# Review of a minibinder against a Haloarculaceae HoxA-like transcriptional regulator

The starting design is a 64-residue minibinder that sets a strand and a helix against a HoxA-like transcriptional regulator from Haloarculaceae. All structures and binding effects described here are predicted by computation, and none has been measured.

Target sequence, possibly a single domain of the protein: MQTAYSGEEGLELLSPDIDVVLLDRRMPVVSGNEVLAQIEEKGLRCRVAMVTAIDPDFDIIEMRVDDYLVKPVTRDDLQEVVDRLYKIREYNDRLRTLTSKKLKRNVLRVEKTDRELQDSDRYQELQDEIERISSNVESLADELDVEKDDLQL

Starting design: PPPKLPPGVIPLILMHVPSLAAIRAPRARGELSAAEFEERLRDHRLNMQIERYAREIVDAYKAQ

Structure prediction before any mutation:
Amino acid sequence: MQTAYSGEEGLELLSPDIDVVLLDRRMPVVSGNEVLAQIEEKGLRCRVAMVTAIDPDFDIIEMRVDDYLVKPVTRDDLQEVVDRLYKIREYNDRLRTLTSKKLKRNVLRVEKTDRELQDSDRYQELQDEIERISSNVESLADELDVEKDDLQL
Amino acid sequence: PPPKLPPGVIPLILMHVPSLAAIRAPRARGELSAAEFEERLRDHRLNMQIERYAREIVDAYKAQ
């Protein structure tokens, strides 16, 4: 676990290896909103929960955060948010992998004959992986808030 | 049960935790009202608590 005590220090620690960010909204010099902008600009895939002393306002609609916590935060509340952020990261990573594999399958279906596809053990393995990952993606979606409607933005 | 952390997962915690001296000095100079001073002290304590909880949660994940 890494801890940054300023927005400037946080920007220095951000890397593709960071999976979850707990972000204080009120920071002097470099605000939480500026950190969010840098995460997007750098194309980082970390999941972000905003932490604040102030009740959320309508401006959160425009913020690219995955969760929002109001201080004081209990251990259980923080545990639930951290668990959810890791699940969202896993879901997005598996969905990206699934999309890539489906694209490769489509390319092979266009470029190969039916006989070549039937004779390829690697093609069958690709289809088995697509089915397995598709089932996992659906299971993760169900766990993430139990409702697919909550994932519709 | 919480999901297992993959190897190499690094949570980043970004919190503003000023020293007590950095909170008390503006108050002593008359730059903060009593209410503003108490708000900053409360926020300091809450951020210290959040950092402690986050470290415990991550350490529990690593022990799995």

The binder's strand, L12 to V17, forms backbone hydrogen bonds with target Q2 and A4 on one side and target V20, L22 and D24 on the other. Its second helix runs from the target's charged D24, R26 and K71 to the nonpolar L78 and V82, while its N-terminal loop rests near target Y86.

1. M15R+Y53I is predicted to be damaging relative to the starting design. On the strand, methionine lies against target D24 and makes a backbone bond to target A4; arginine loses that bond and reaches target R26, M27 and P28. On the helix, isoleucine keeps the tyrosine's contact with target R75 but trades T74 for L78. Repulsion from target R26 may contribute, though neither substitution is tested alone.

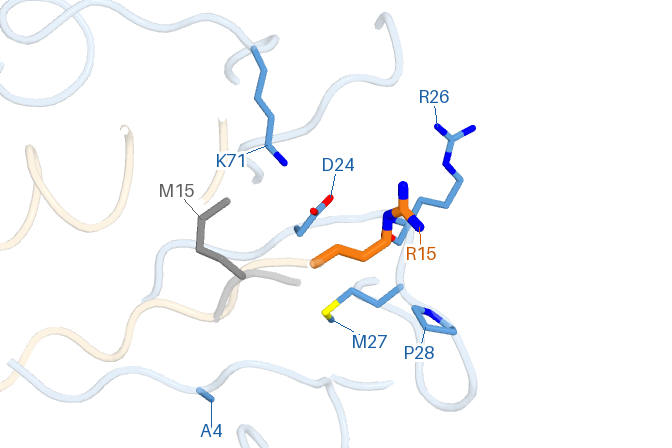
M15R beside target A4, D24, R26, M27 and P28, with the old side chain in gray, the new one in orange and target residues in blue. Dashes in these pictures mark polar contacts in a single prediction; a bond that most other predictions lack is treated as absent in the text.

2. R55D leaves predicted affinity essentially unchanged and is not kept. Arginine and aspartate both rest against target M1, suggesting that charge matters little at this helix position.

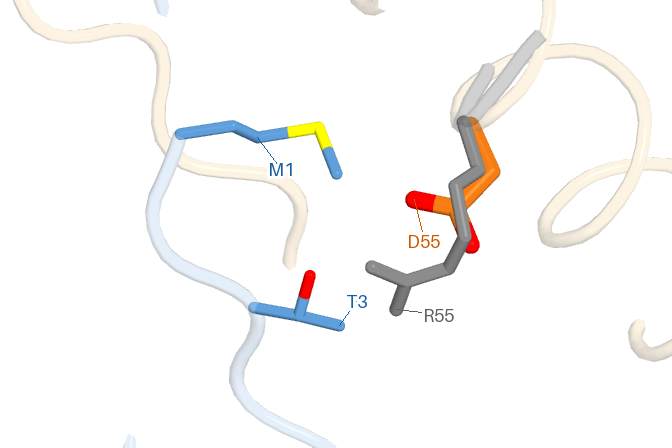
R55D with target M1 and T3.

3. With I57N, predicted affinity decreases. Isoleucine extends from the binder's helix to target L78, Q79 and V82, whereas asparagine offers only a hydrogen bond to Q79. That bond probably cannot repay the loss of nonpolar contact.

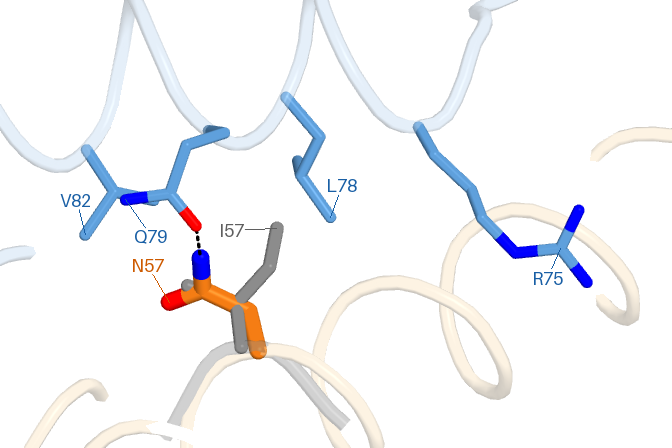
I57N among target R75, L78, Q79 and V82.

4. L14I is predicted to be tolerated, with no gain to carry forward. The strand's leucine occupies a target pocket lined by A4, S6, G7, G10, L23, M27 and V35. Isoleucine gives up S6, G7 and V35, adds target V21 and keeps the backbone bonds, so either aliphatic shape seems acceptable.

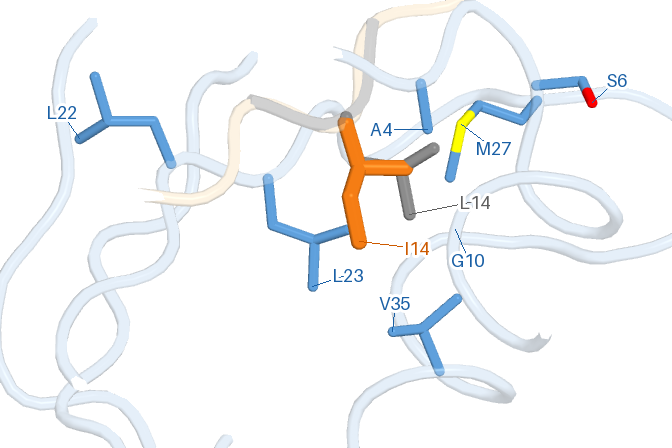
L14I with target A4, G10, L23, M27 and V35.

5. P2I is expected to bind about as well as the starting design. Proline only grazes target D83, and isoleucine finds no lasting partner, so the added nonpolar surface at the binder's tip appears to go unused.

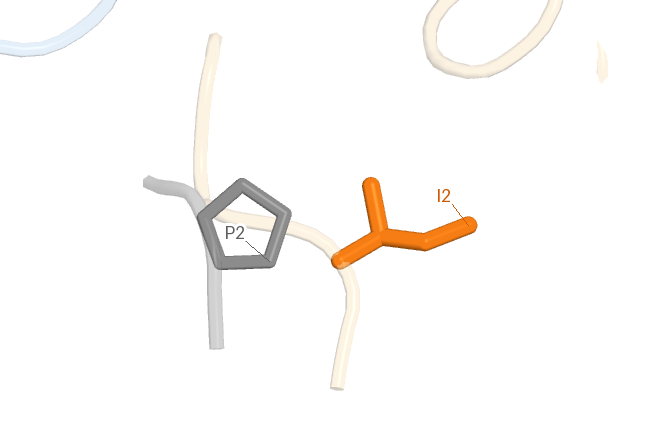
P2I, with the old binder overlaid on the new pose and no target residue near enough to draw.

6. I10F+N47Q makes no clear difference to predicted affinity. In the loop, phenylalanine touches target M1 in place of Q2 and I18, and the backbone bond to target D19 disappears. On the helix, glutamine preserves the asparagine's hydrogen bonds to target D24 and K71, as suits a similar amide.

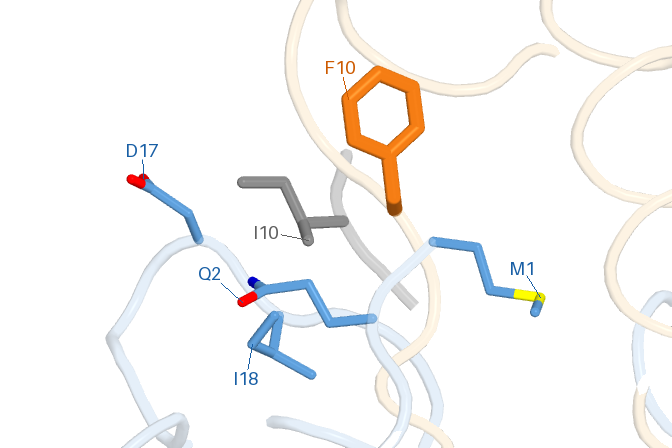
I10F near target M1, Q2, D17 and I18.

7. The I57E variant is expected to be a weaker binder. Glutamate touches and hydrogen-bonds to target Q79 but loses the isoleucine's hold on L78 and V82, and binder Y61 loses its bond to target D83. Together with I57N, this points to a need for a nonpolar side chain here.

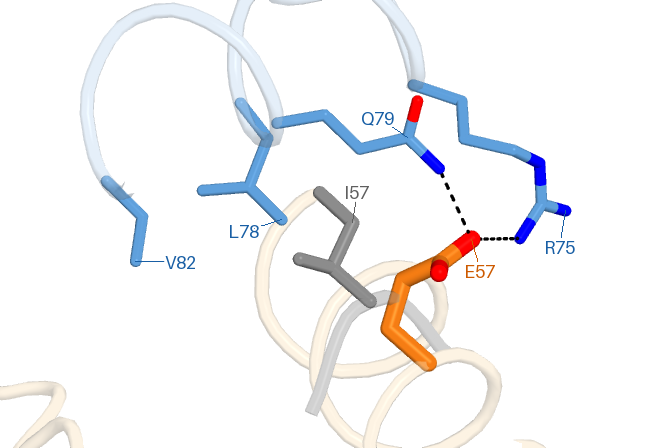
I57E among target R75, L78, Q79 and V82.

8. Y61M is level with the starting design by the score. Near the end of the helix, the tyrosine's hydrogen bond to target D83 gives way to a methionine contact with target Y86. The two may be of similar worth, or both may matter little.

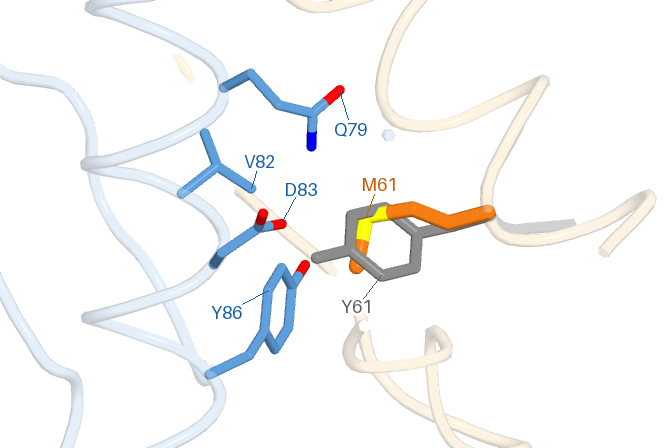
Y61M with target Q79, V82, D83 and Y86.

9. Predicted affinity holds steady with R55L. Leucine lies against target M1 just as arginine and aspartate do, so this contact appears to accept positive, negative and neutral side chains.

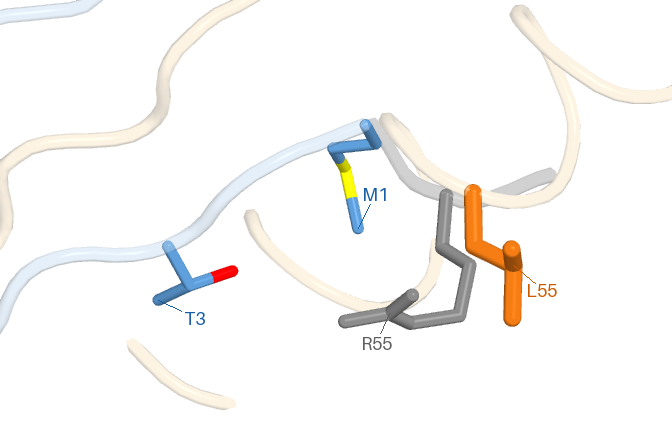
R55L with target M1 and T3.

10. A54L+Y61A is predicted to be tolerated, and the starting design remains the best design so far. Leucine at binder position 54 turns a glancing contact with target M1 into a steady one, while alanine at 61 gives up the bond to target D83. A gain could be masking a loss, but the pair cannot show this.

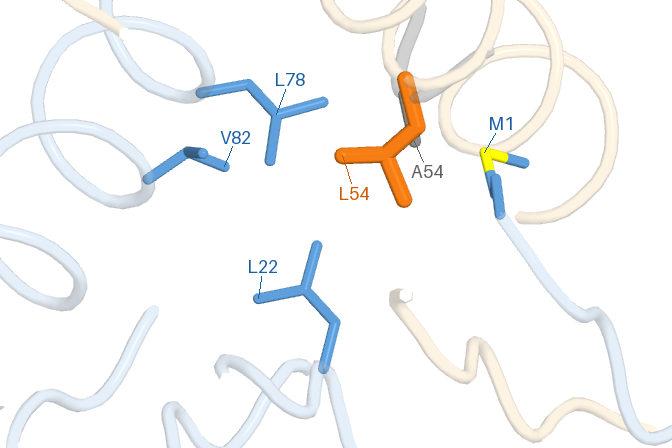
A54L facing target M1, L22, L78 and V82.

11. P2K has no appreciable effect on predicted affinity. Although the proline sits near target D83, lysine forms no salt bridge there or any other persistent contact. As with P2I, the side chain seems peripheral.

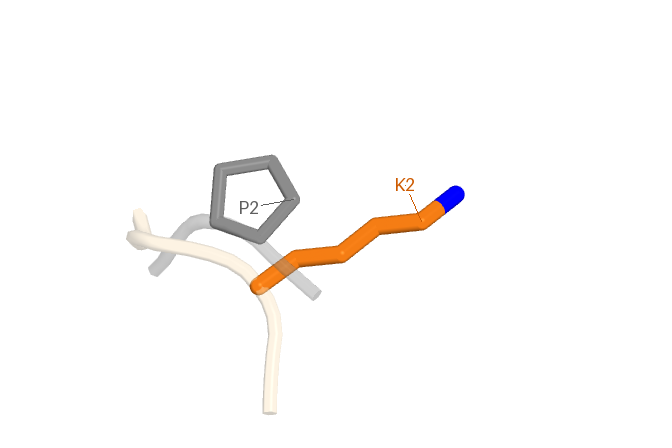
P2K, with the old binder overlaid on the new pose and no target residue near enough to draw.

12. With L12H, predicted affinity increases greatly, and this variant becomes the best design so far. Leucine sits among target Q2, L13, L14 and I18; histidine instead lies against target D17, with backbone bonds to D19 and V20. The pose shifts, and the strand slides along the target by two residues. Binder L14 takes over the former site of binder L12, and binder H16 enters the pocket at target A4, G10 and L23. Because side chains alternate sides along a strand, such a slide keeps the same face turned inward. The gain plausibly comes from this new register more than from the histidine's own contacts.

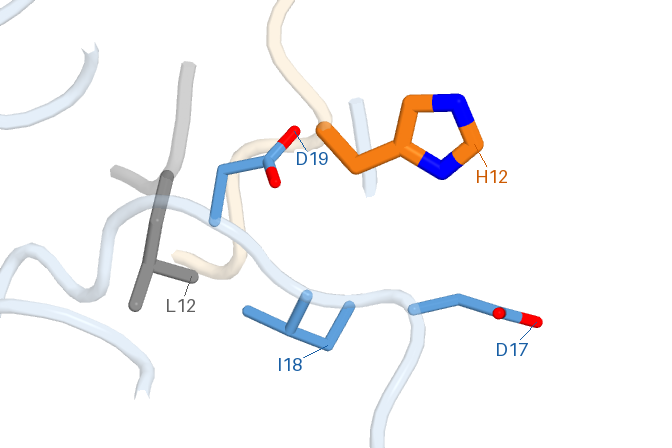
L12H near target D17, I18 and D19, with the old binder overlaid on the new pose.

13. Adding I10E to the L12H design is predicted to be damaging. Both isoleucine and glutamate only skim target D19 from the loop, and elsewhere binder P18 loses contact with target R26. An acid near D19 may be repelled, but the contacts do not clearly explain the result.

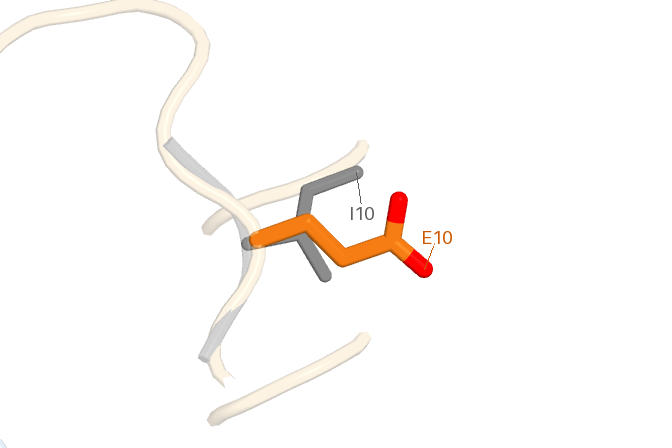
I10E, with no target residue near enough to draw.

14. L14W is inferior by the score to the L12H design. The binder's leucine now fits among target Q2, L13, L14 and I18. Tryptophan leaves Q2 and L13 and spreads toward target A4, G10 and V21, while binder M15 and V17 lose their contacts with target M1 and Y5, respectively. The ring may be too bulky to fit without disturbing the strand.

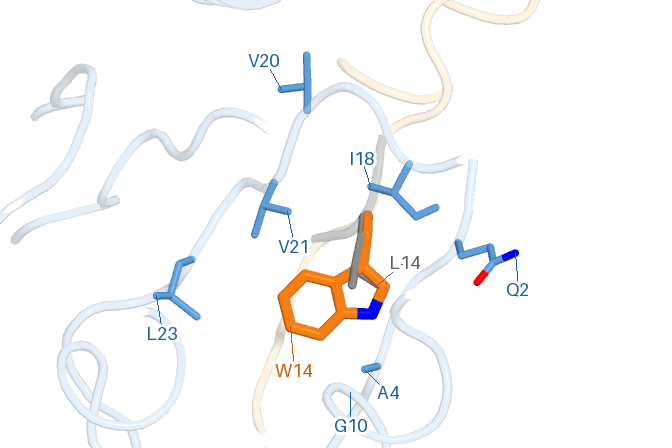
L14W with target Q2, A4, G10, I18 and V21.

15. H16W is predicted to be advantageous and joins L12H in the best design so far. Tryptophan keeps the histidine's contacts in the pocket around target A4, G10, L23 and M27, including a hydrogen bond to the backbone of target S6. It also reaches target L11, L14 and V35. Fuller burial of nonpolar surface is a likely reason for the gain.

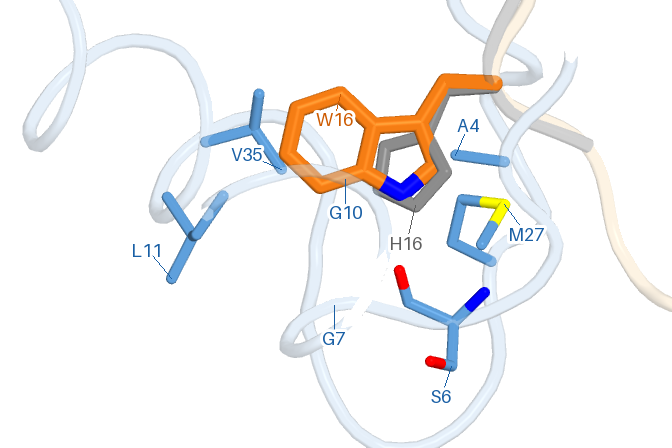
H16W with target A4, S6, G7, G10, L11, M27 and V35.

16. V9L+H12D is expected to give a weaker binder than L12H+H16W. Leucine keeps the valine's contact with target Y86. Aspartate retains the backbone pairing but leaves target D17 and bonds to the backbone of target M1, while binder P11 loses contact with target V82. A negative charge near target D17 and D19 may be unfavorable, although V9L could share the blame.

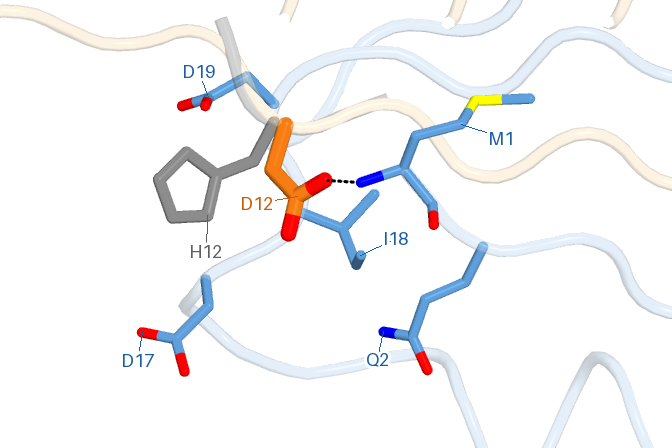
H12D near target M1, Q2, D17, I18 and D19.

17. M15W is predicted to be tolerated and is not carried forward. Tryptophan keeps the methionine's contact with target M1 and its backbone bonds, and adds target L22, D24 and V51. Meanwhile binder I13 loses target M1 and binder I50 loses target L78, which may offset the wider reach.

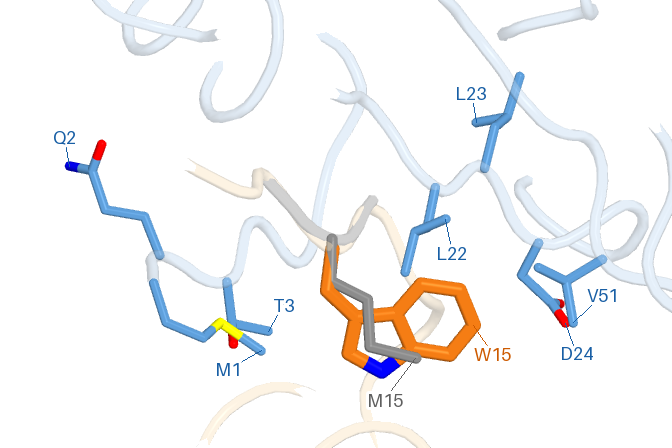
M15W with target M1, L22, D24 and V51.

18. Predicted affinity decreases with D43W. Although this helix aspartate lies near the like-charged target D24, it forms a salt bridge with target K71. Tryptophan replaces that with a contact to target R26, and other contacts change along the binder's loop and strand. Losing the charge pair is a plausible cause, as is the added bulk.

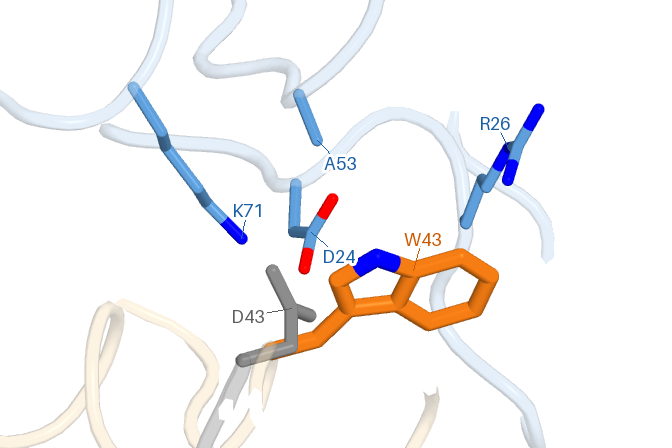
D43W among target D24, R26, A53 and K71.

19. W16I+I57L is superior by the score to L12H+H16W, and both substitutions are kept. Isoleucine at 16 covers less of the pocket than tryptophan, touching target A4, G10, V21 and L23, but binder V17 and S19 gain backbone bonds to target S6 and Y5, respectively. Leucine at 57 keeps target Q79 and exchanges L78 for V82. A compact, strand-favoring isoleucine may allow the longer pairing, though neither substitution can be credited alone.

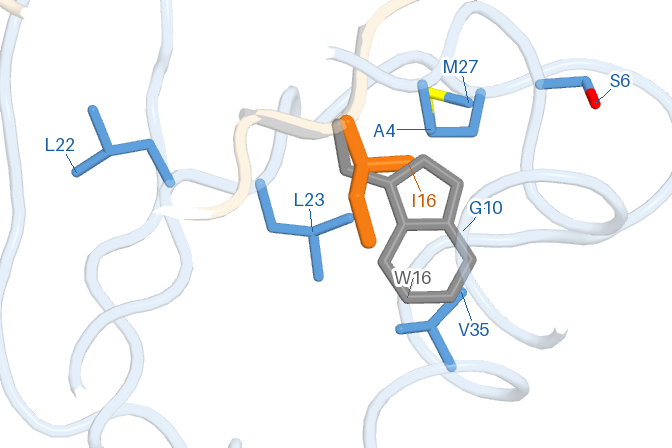
W16I with target A4, S6, G10, L23, M27 and V35.

The best design overall carries L12H+H16I+I57L relative to the start. It is expected to be a much stronger binder, and its interface is modelled with confidence.

Final design: PPPKLPPGVIPHILMIVPSLAAIRAPRARGELSAAEFEERLRDHRLNMQIERYARELVDAYKAQ

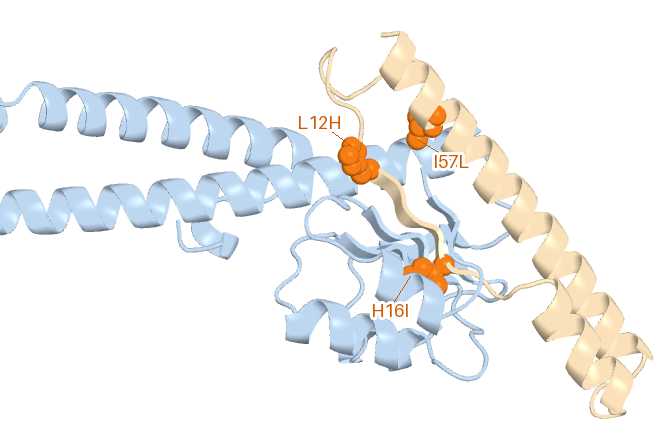
The final complex, with the target in pale blue, the binder in pale orange and the side chains of L12H+H16I+I57L as orange spheres.

Against this target, the predictions favor a binder strand paired on both edges, with target Q2 to S6 on one side and D19 to D24 on the other. The preferred register puts binder H12 beside target D17 and binder L14 against target L13, L14 and I18. Binder position 16 then suits a hydrophobic side chain in the pocket at target A4, G10 and L23. Tryptophan improves on histidine there, yet the best design has isoleucine, alongside I57L, so size alone is a poor guide.

On the binder's helix, the predictions favor leucine or isoleucine at 57, facing the target's L78 to V82 stretch, and aspartate at 43 to meet target K71. The best design also retains an amide at 47 for target D24 and K71, and salt bridges from binder E39 and E56 to target R26 and R75, though no variant tests those bridges. Binder positions 2, 55 and 61 appear permissive, at least in the starting pose.

The computed results argue against polar residues at binder position 57, tryptophan at 14 or 43, and glutamate at 10. Aspartate at 12 and arginine at 15 also deserve caution, although each appears only together with another substitution.